Researcher: The target is the UPF0250 protein PputGB1_4855 from Pseudomonas putida: MSEPDVKSHKIEFPCDDYPIKVIGDTVVGFKDTVIEILSKHAKVDLSTLAERQSKEGKYTTVQLHIVAESENQLHDINSALRATGIVKMVL

The starting nanobody, numbered sequentially along its chain, is: QVQLQESGGGLVQPGGSLRLSCAASGGTDESLLSSWVRQAPGEGREWVSSIELIDDDEFYADSVKGRFTIARDNVKNTLYLLMDSLKSDDTAVYYCAKGTGIYGGDRFDHWGQGTQVTVSS

Predicted complex (target, then binder):
Amino acid sequence: MSEPDVKSHKIEFPCDDYPIKVIGDTVVGFKDTVIEILSKHAKVDLSTLAERQSKEGKYTTVQLHIVAESENQLHDINSALRATGIVKMVL
Amino acid sequence: QVQLQESGGGLVQPGGSLRLSCAASGGTDESLLSSWVRQAPGEGREWVSSIELIDDDEFYADSVKGRFTIARDNVKNTLYLLMDSLKSDDTAVYYCAKGTGIYGGDRFDHWGQGTQVTVSS
Repeated sequence: MSEPDVKSHKIEFPCDDYPIKVIGDTVVGFKDTVIEILSKHAKVDLSTLAERQSKEGKYTTVQLHIVAESENQLHDINSALRATGIVKMVL
Repeated sequence: QVQLQESGGGLVQPGGSLRLSCAASGGTDESLLSSWVRQAPGEGREWVSSIELIDDDEFYADSVKGRFTIARDNVKNTLYLLMDSLKSDDTAVYYCAKGTGIYGGDRFDHWGQGTQVTVSS
């Protein structure tokens, strides 16, 4: 059992104001990279953009609302963000 | 490296309460998400609740919202699940797990051995 199959929680789709939260290493261009990837997969609401750093600045959190249309879309977003190598968590 | 040990499970009547604990030991804890996952007999594993360690945001499966509370104690390096208003459907082995996400493609890198919760009607 190398990778457990865990059921994800249920979301009613479409969700017009889905708050996606992305946490990763504090590096130059983190925010821009996250926004670029999200915009390729979903309609984003940039007016909801928030960015903060953790204590001592090790991590950066980017949060914004998107229109989430399906669970497959959220899976694709998660995969694309994690493929960057700088994203640690997508919530 | 990190080792997780659950405790606090048992037999309880419907409407009862339990508090589960998960002690973490060994190594540097690099995980940013701590979670409870459960597995009922003959079923797959079901995500229950998570807490992320940067902003302390808490997340709950719809089936447990309002009844379960996740909490952590960084000094004791312990994760808790406070379970109230228990139902027979909550009967399962409960695992604590550490990983990096709760949506599609969730990866849990460390798992405990589990603690049995039985709600007897």

Modeller: All structures and outcomes here are computational predictions, and none has been checked by experiment.

Researcher: Where does the D106Y variant land relative to the starting design?

Modeller: Above it, in the predictions. In CDR3, the binder's aspartate has no lasting target contact. Tyrosine rests against target V6 and S8, and its backbone hydrogen-bonds to those of D5 and V6, probably securing the target's N-terminal stretch. Binder R45 loses its hold on that stretch, while binder G104 and F108 gain hydrogen bonds to it. This variant becomes the parent for further replacements.

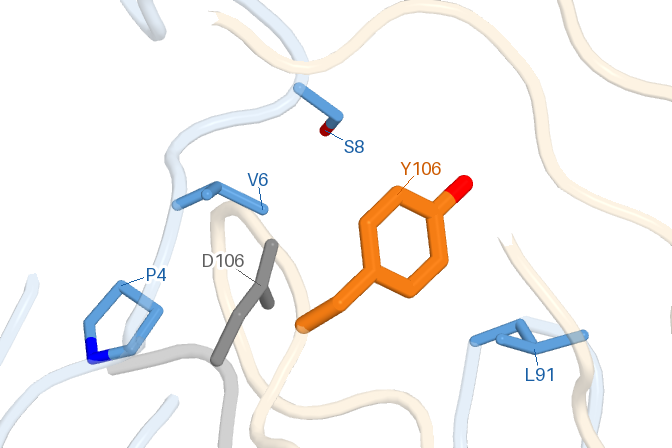
D106Y near target P4, V6, S8 and L91, with the old binder overlaid on the new pose, the old side chain gray, the new one orange and target residues blue. Throughout, dashed lines are the polar contacts of just the one model drawn; the discussion ignores those that don't recur across predictions.

Researcher: What does G101A do to affinity?

Modeller: It raises predicted affinity. This CDR3 position keeps its backbone hydrogen bond to target R82, and the added methyl group meets target M89 and L91, plausibly covering some of that strand's hydrophobic surface. The alanine is kept.

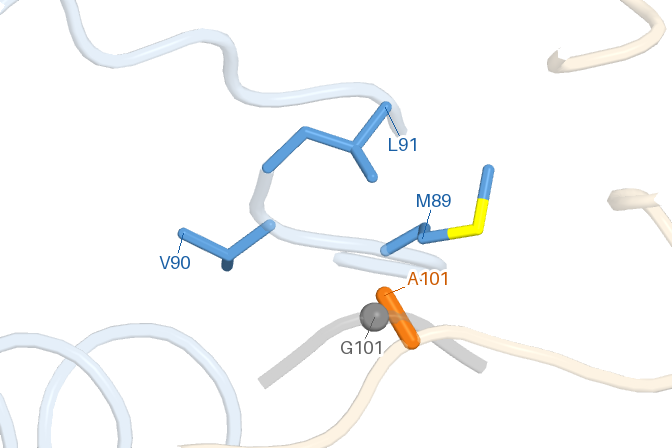
G101A beside target M89, V90 and L91.

Researcher: Does I54L/T100P show enhanced affinity over the parent?

Modeller: No, predicted affinity is greatly diminished. In CDR2, leucine touches target I23 and Y59 as isoleucine does. In CDR3, threonine only grazes target K88 and M89, and proline only grazes R82. Binder D55 loses its hydrogen bond to target T61. Proline may constrain the loop awkwardly, but the replacements' effects cannot be separated.

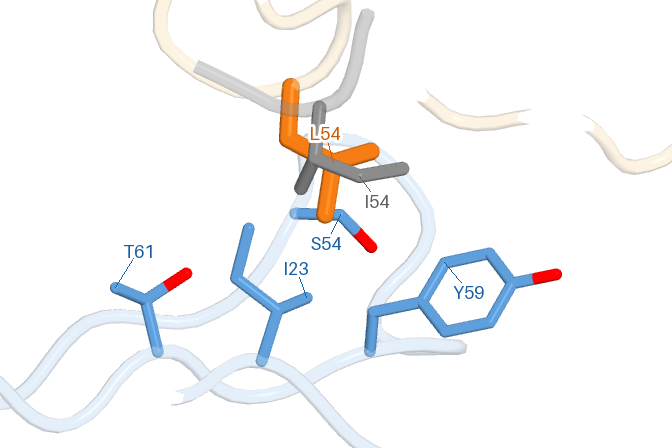
I54L among target I23, S54, Y59 and T61.

Researcher: Could R107Y cost the binder some grip?

Modeller: Yes, the modelled grip loosens. The CDR3 arginine just brushes target S2 and D5, whereas tyrosine hydrogen-bonds to the S2 backbone and lies against E3 and P4. However, binder A101 loses target L91, and binder I102 loses target P4. Those losses may outweigh the gains, though the contacts give no clear explanation.

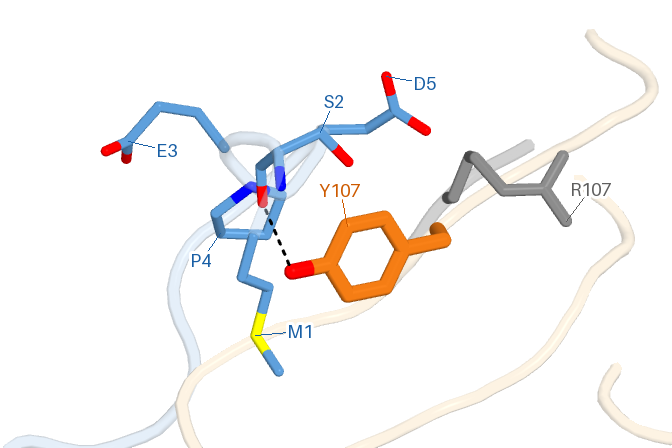
R107Y alongside target M1 through D5.

Researcher: Is the interaction likely to be reinforced by I54V/F59Y?

Modeller: No, it is predicted to stay much as it is. Both CDR2 replacements preserve their contacts: valine still meets target I23 and Y59, and the binder's new tyrosine meets target L91 as phenylalanine does. These conservative changes appear tolerated, but the parent stands.

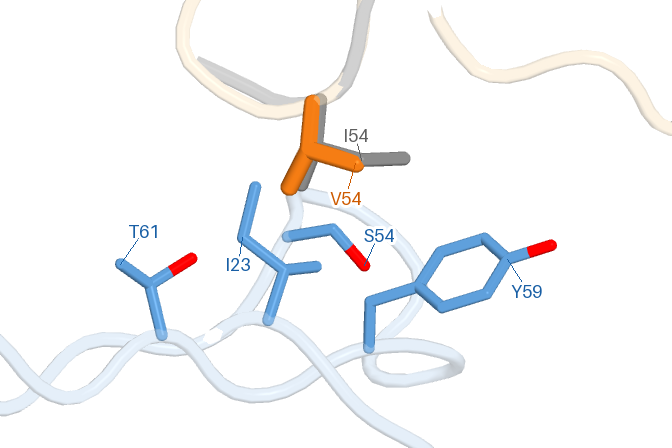
I54V with target I23, S54, Y59 and T61.

Researcher: Where does I102W/R107Y land relative to the parent?

Modeller: Its predicted binding is stronger. Isoleucine at CDR3 position 102 touches only target P4, while tryptophan spreads across target M1, helix residues N78 and R82, and V87, K88 and V90. Tyrosine again replaces arginine's glancing contacts with a hydrogen bond to the target's S2 backbone, here also covering M1, E3 and P4. Since R107Y alone is unfavorable, the broad tryptophan ring seems to tip the balance, perhaps cooperating with the tyrosine. Both join the parent.

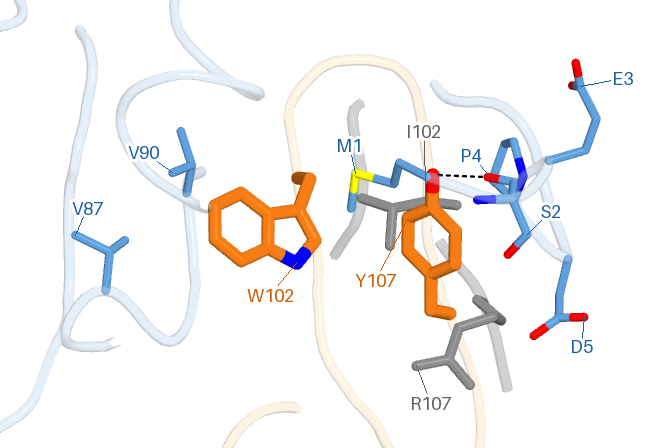
I102W/R107Y with target M1 through D5, V87 and V90.

Researcher: What does G105L do to affinity?

Modeller: Nothing meaningful; computed affinity holds steady. The CDR3 glycine skims target P4 and V6 through S8. Leucine settles against target P4, K7 and H75, but binder Y103 loses target E71 and binder A101 loses target M89. The changes may cancel, and glycine stays.

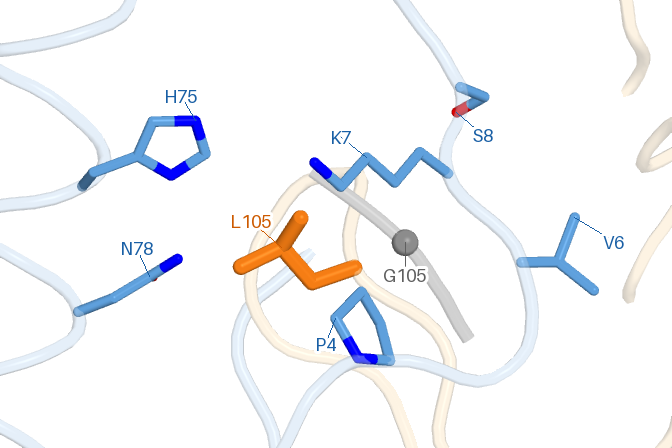
G105L near target P4, V6, K7, S8, H75 and N78.

Researcher: Does G105V enhance affinity?

Modeller: No, it sharply diminishes predicted affinity. Where glycine makes light contacts, valine engages only target P4. Binder Y103 slips off target E71 and H75, and binder W102 off target M1. Leucine is tolerated, so size alone is an unlikely cause; branching next to the backbone may suit this loop poorly.

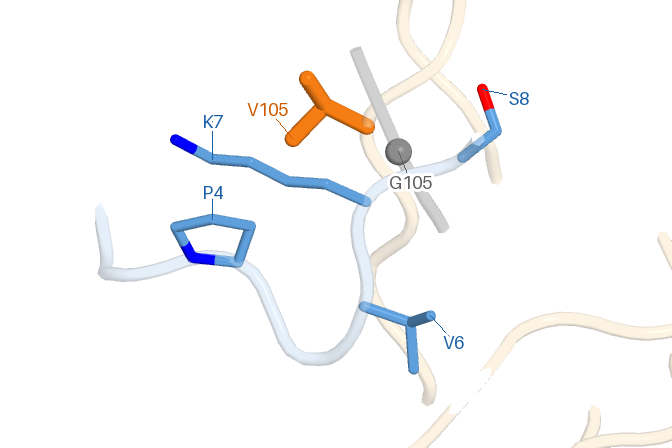
G105V beside target P4, V6, K7 and S8.

Researcher: Could W102F cost some grip?

Modeller: Yes, the grip is expected to loosen. Phenylalanine retains target R82, K88 and V90 and adds M89, but gives up tryptophan's contacts with M1, N78 and V87. With the rest of the loop unchanged, the smaller ring apparently spans this site less well.

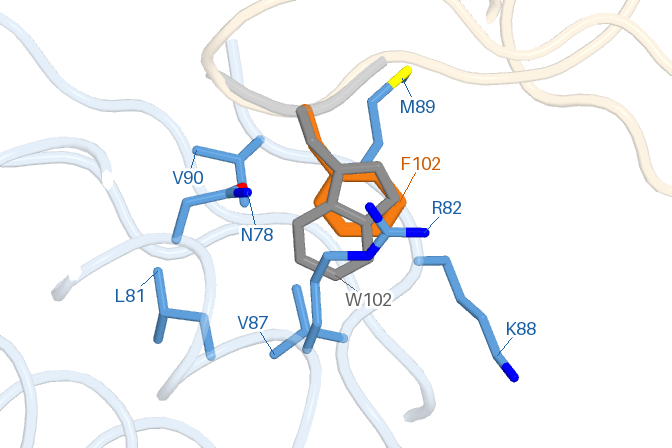
W102F among target N78, L81, R82 and V87 through V90.

Researcher: Is W102F/Y103L likely to reinforce the interaction?

Modeller: No, modelled binding stays level, and the parent is retained. Phenylalanine now reaches the same target residues as tryptophan. Next to it in CDR3, tyrosine contacts target I11, E71, L74, H75 and N78, hydrogen-bonding to E71. Leucine turns toward a hydrophobic patch formed by target Y18, I20, L74, I77 and V90. Given the result for W102F alone, Y103L appears to compensate, perhaps by fitting that patch.

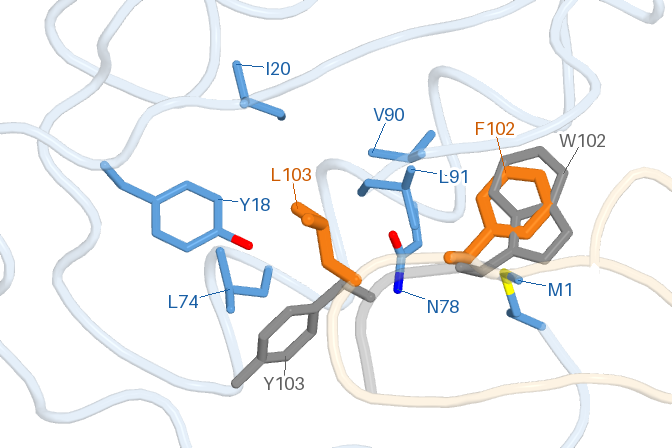
W102F/Y103L with target M1, Y18, I20, L74, N78, V90 and L91.

Researcher: Where does A101Y/G105N land?

Modeller: Far below the parent in predicted binding. Tyrosine keeps alanine's contact with target M89 and its backbone hydrogen bond with V90, and adds L91. Asparagine leans on target P4, which glycine only skims. Binder W102 loses target M1, and binder Y103 its hydrogen bond to target E71. Enlarging either small residue could displace the loop, so the cause remains open.

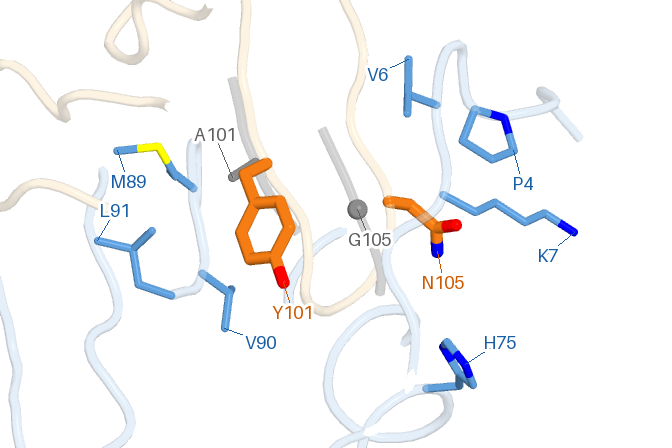
A101Y/G105N near target P4, V6, K7, H75 and M89 through L91.

Researcher: What does Y103F/G105K do to affinity?

Modeller: It lowers computed affinity. Lacking the hydroxyl, phenylalanine gives up the hydrogen bond to target E71 and enters the hydrophobic patch. Lysine goes beyond glycine's light contacts, touching target P4 and forming a salt bridge with E71. Yet backbone hydrogen bonds disappear between binder G104 and target S8, and between binder Y106 and target V6, which may cost more than the bridge provides.

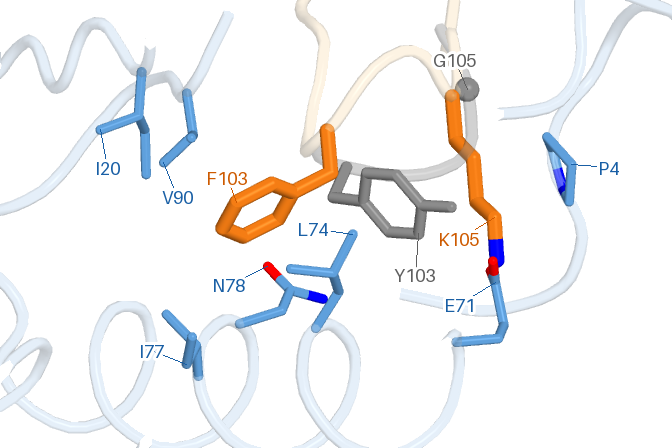
Y103F/G105K with target P4, I20, E71, L74, I77, N78 and V90.

Researcher: Does G104S/Y107R show enhanced affinity?

Modeller: No, expected affinity is much diminished. In CDR3, serine preserves glycine's backbone hydrogen bonds with target S8. Arginine hydrogen-bonds to target S2 and E3 but lacks tyrosine's packing against M1, E3 and P4, and binder W102 also loses target M1. Losing the ring is a plausible cause, although serine could also strain the loop.

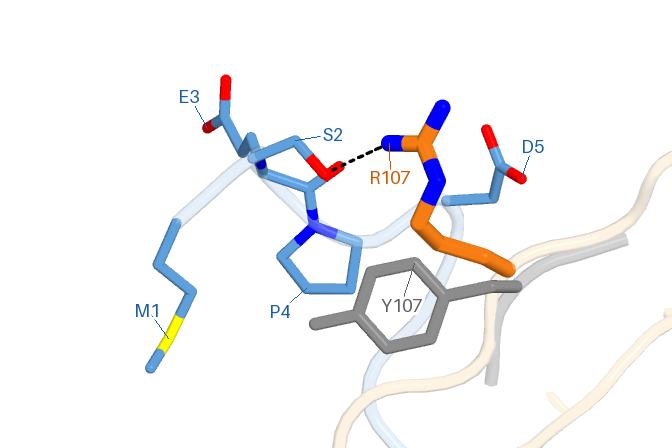
Y107R alongside target M1 through D5.

Researcher: Could Y103F alone cost some grip?

Modeller: No, the predicted grip stays as before, so the parent keeps tyrosine. Phenylalanine trades target I11, E71 and H75 for Y18, I20, I77 and V90, retaining the backbone hydrogen bond to target N78. The trade seems even, which points to G105K as the liability in Y103F/G105K.

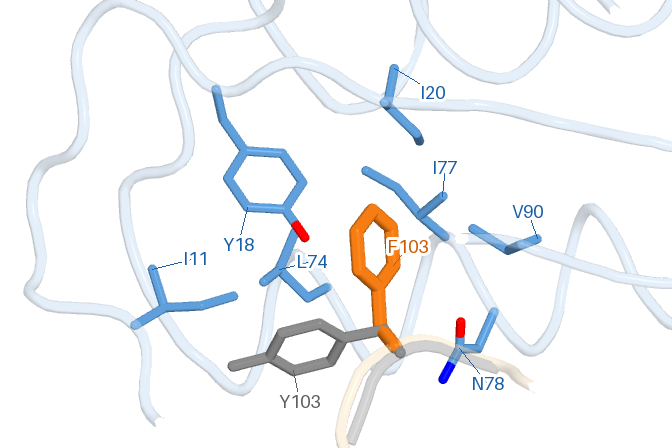
Y103F among target I11, Y18, I20, L74, I77, N78 and V90.

Researcher: Is the interaction likely to be reinforced by Y106S/Y107R?

Modeller: No, it is predicted to be severely undermined. Serine keeps the backbone pairing with target D5 and V6 but loses the ring's contacts with V6 and S8. Arginine abandons tyrosine's hold on target M1 through P4 and scarcely reaches D5. This suggests that backbone pairing needs support from side-chain packing here, though neither replacement is isolated.

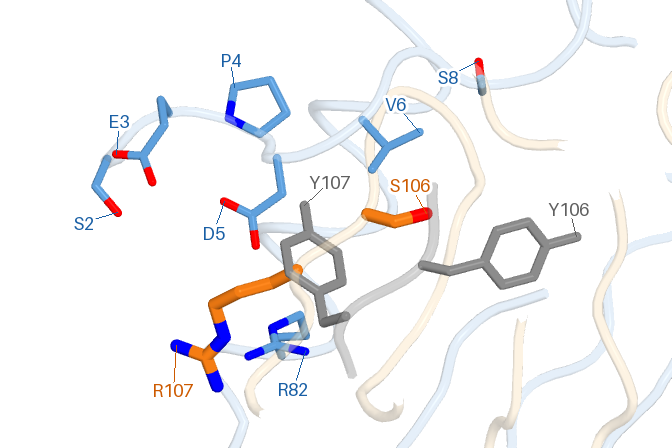
Y106S/Y107R near target S2 through V6, S8 and R82.

Researcher: Where does D57S/Y106F land relative to the parent?

Modeller: On par in the predictions, and neither replacement is kept. In CDR2, serine turns aspartate's salt bridge with target K21 into a hydrogen bond, while binder D55 loses its bridge to target R52. Phenylalanine preserves tyrosine's backbone pairing and packing and adds target K7, suggesting the hydroxyl is dispensable.

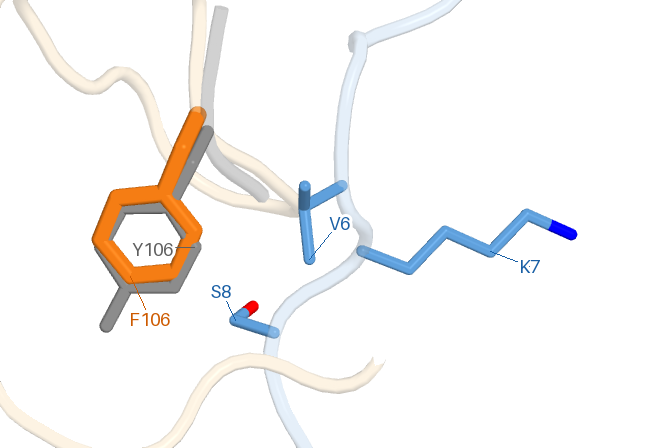
Y106F beside target V6, K7 and S8.

Researcher: What does E52V/Y103L do to affinity?

Modeller: It raises predicted affinity. In CDR2, glutamate's salt bridge with target K21 and contact with L91 give way to valine against M89. Leucine again exchanges tyrosine's bond to target E71 for the hydrophobic patch. Binder A101 regains target L91, and binder W102 adds a backbone hydrogen bond with target V90. Better nonpolar fit may explain the gain, but neither replacement appears alone, so the credit goes to the pair. Both are kept.

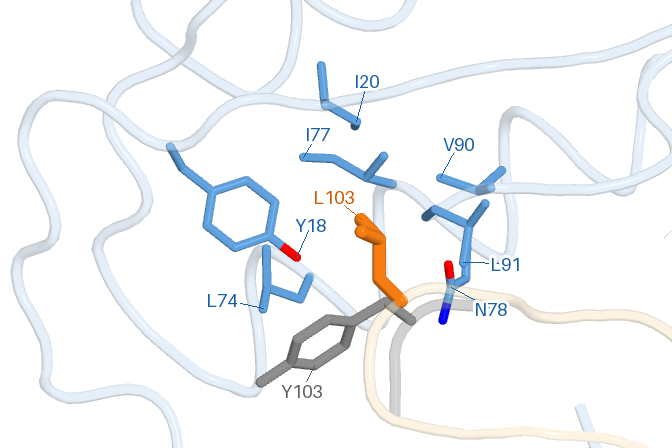
Y103L among target Y18, I20, L74, I77, N78, V90 and L91.

Researcher: Which design is best overall?

Modeller: The one carrying E52V/G101A/I102W/Y103L/D106Y/R107Y. It is predicted to bind far better than the starting design, with a confidently modelled interface: QVQLQESGGGLVQPGGSLRLSCAASGGTDESLLSSWVRQAPGEGREWVSSIVLIDDDEFYADSVKGRFTIARDNVKNTLYLLMDSLKSDDTAVYYCAKGTAWLGGYYFDHWGQGTQVTVSS

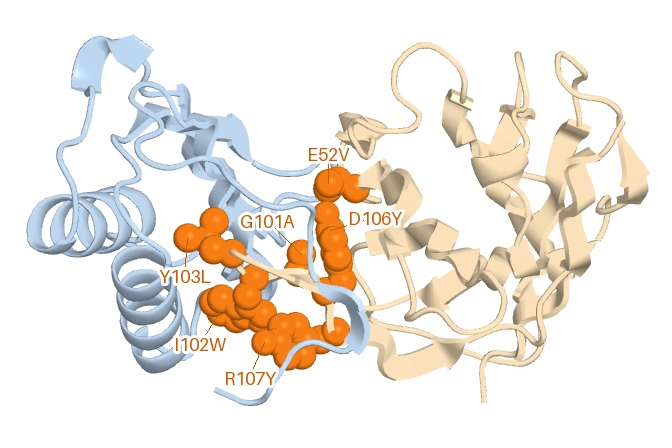
The whole final complex, with the target pale blue, the binder pale orange and side chains that differ from the start as orange spheres.

Researcher: What does this target want from a binder?

Modeller: The predictions favor a CDR3 that combines backbone hydrogen bonds with hydrophobic packing. That means a small alanine at binder position 101 against target M89 and L91, tryptophan at 102 between the target's helix and C-terminal strand, and leucine at 103 in the patch around target I20, L74 and I77. Along the target's N-terminal stretch, they favor backbone pairing from binder positions 104 and 106, an aromatic ring at 106, and tyrosine at 107 when tryptophan occupies 102.

Outside CDR3, the favored design sets nonpolar binder residues L32, L33, V52, I54 and F59 against target I23, Y59, M89 and L91. Acidic binder residues D55 and D57 meet target K21, with D55 also reaching target R52, and framework V37 and W111 cover target V6.

The predictions argue against valine and probably lysine at binder position 105, where glycine suffices, and against shrinking W102 while 103 remains tyrosine. They also strongly disfavor I54L/T100P, A101Y/G105N, G104S/Y107R and Y106S/Y107R, each judged as a pair. Added contacts at one position seem to help only when the rest of the loop stays well seated.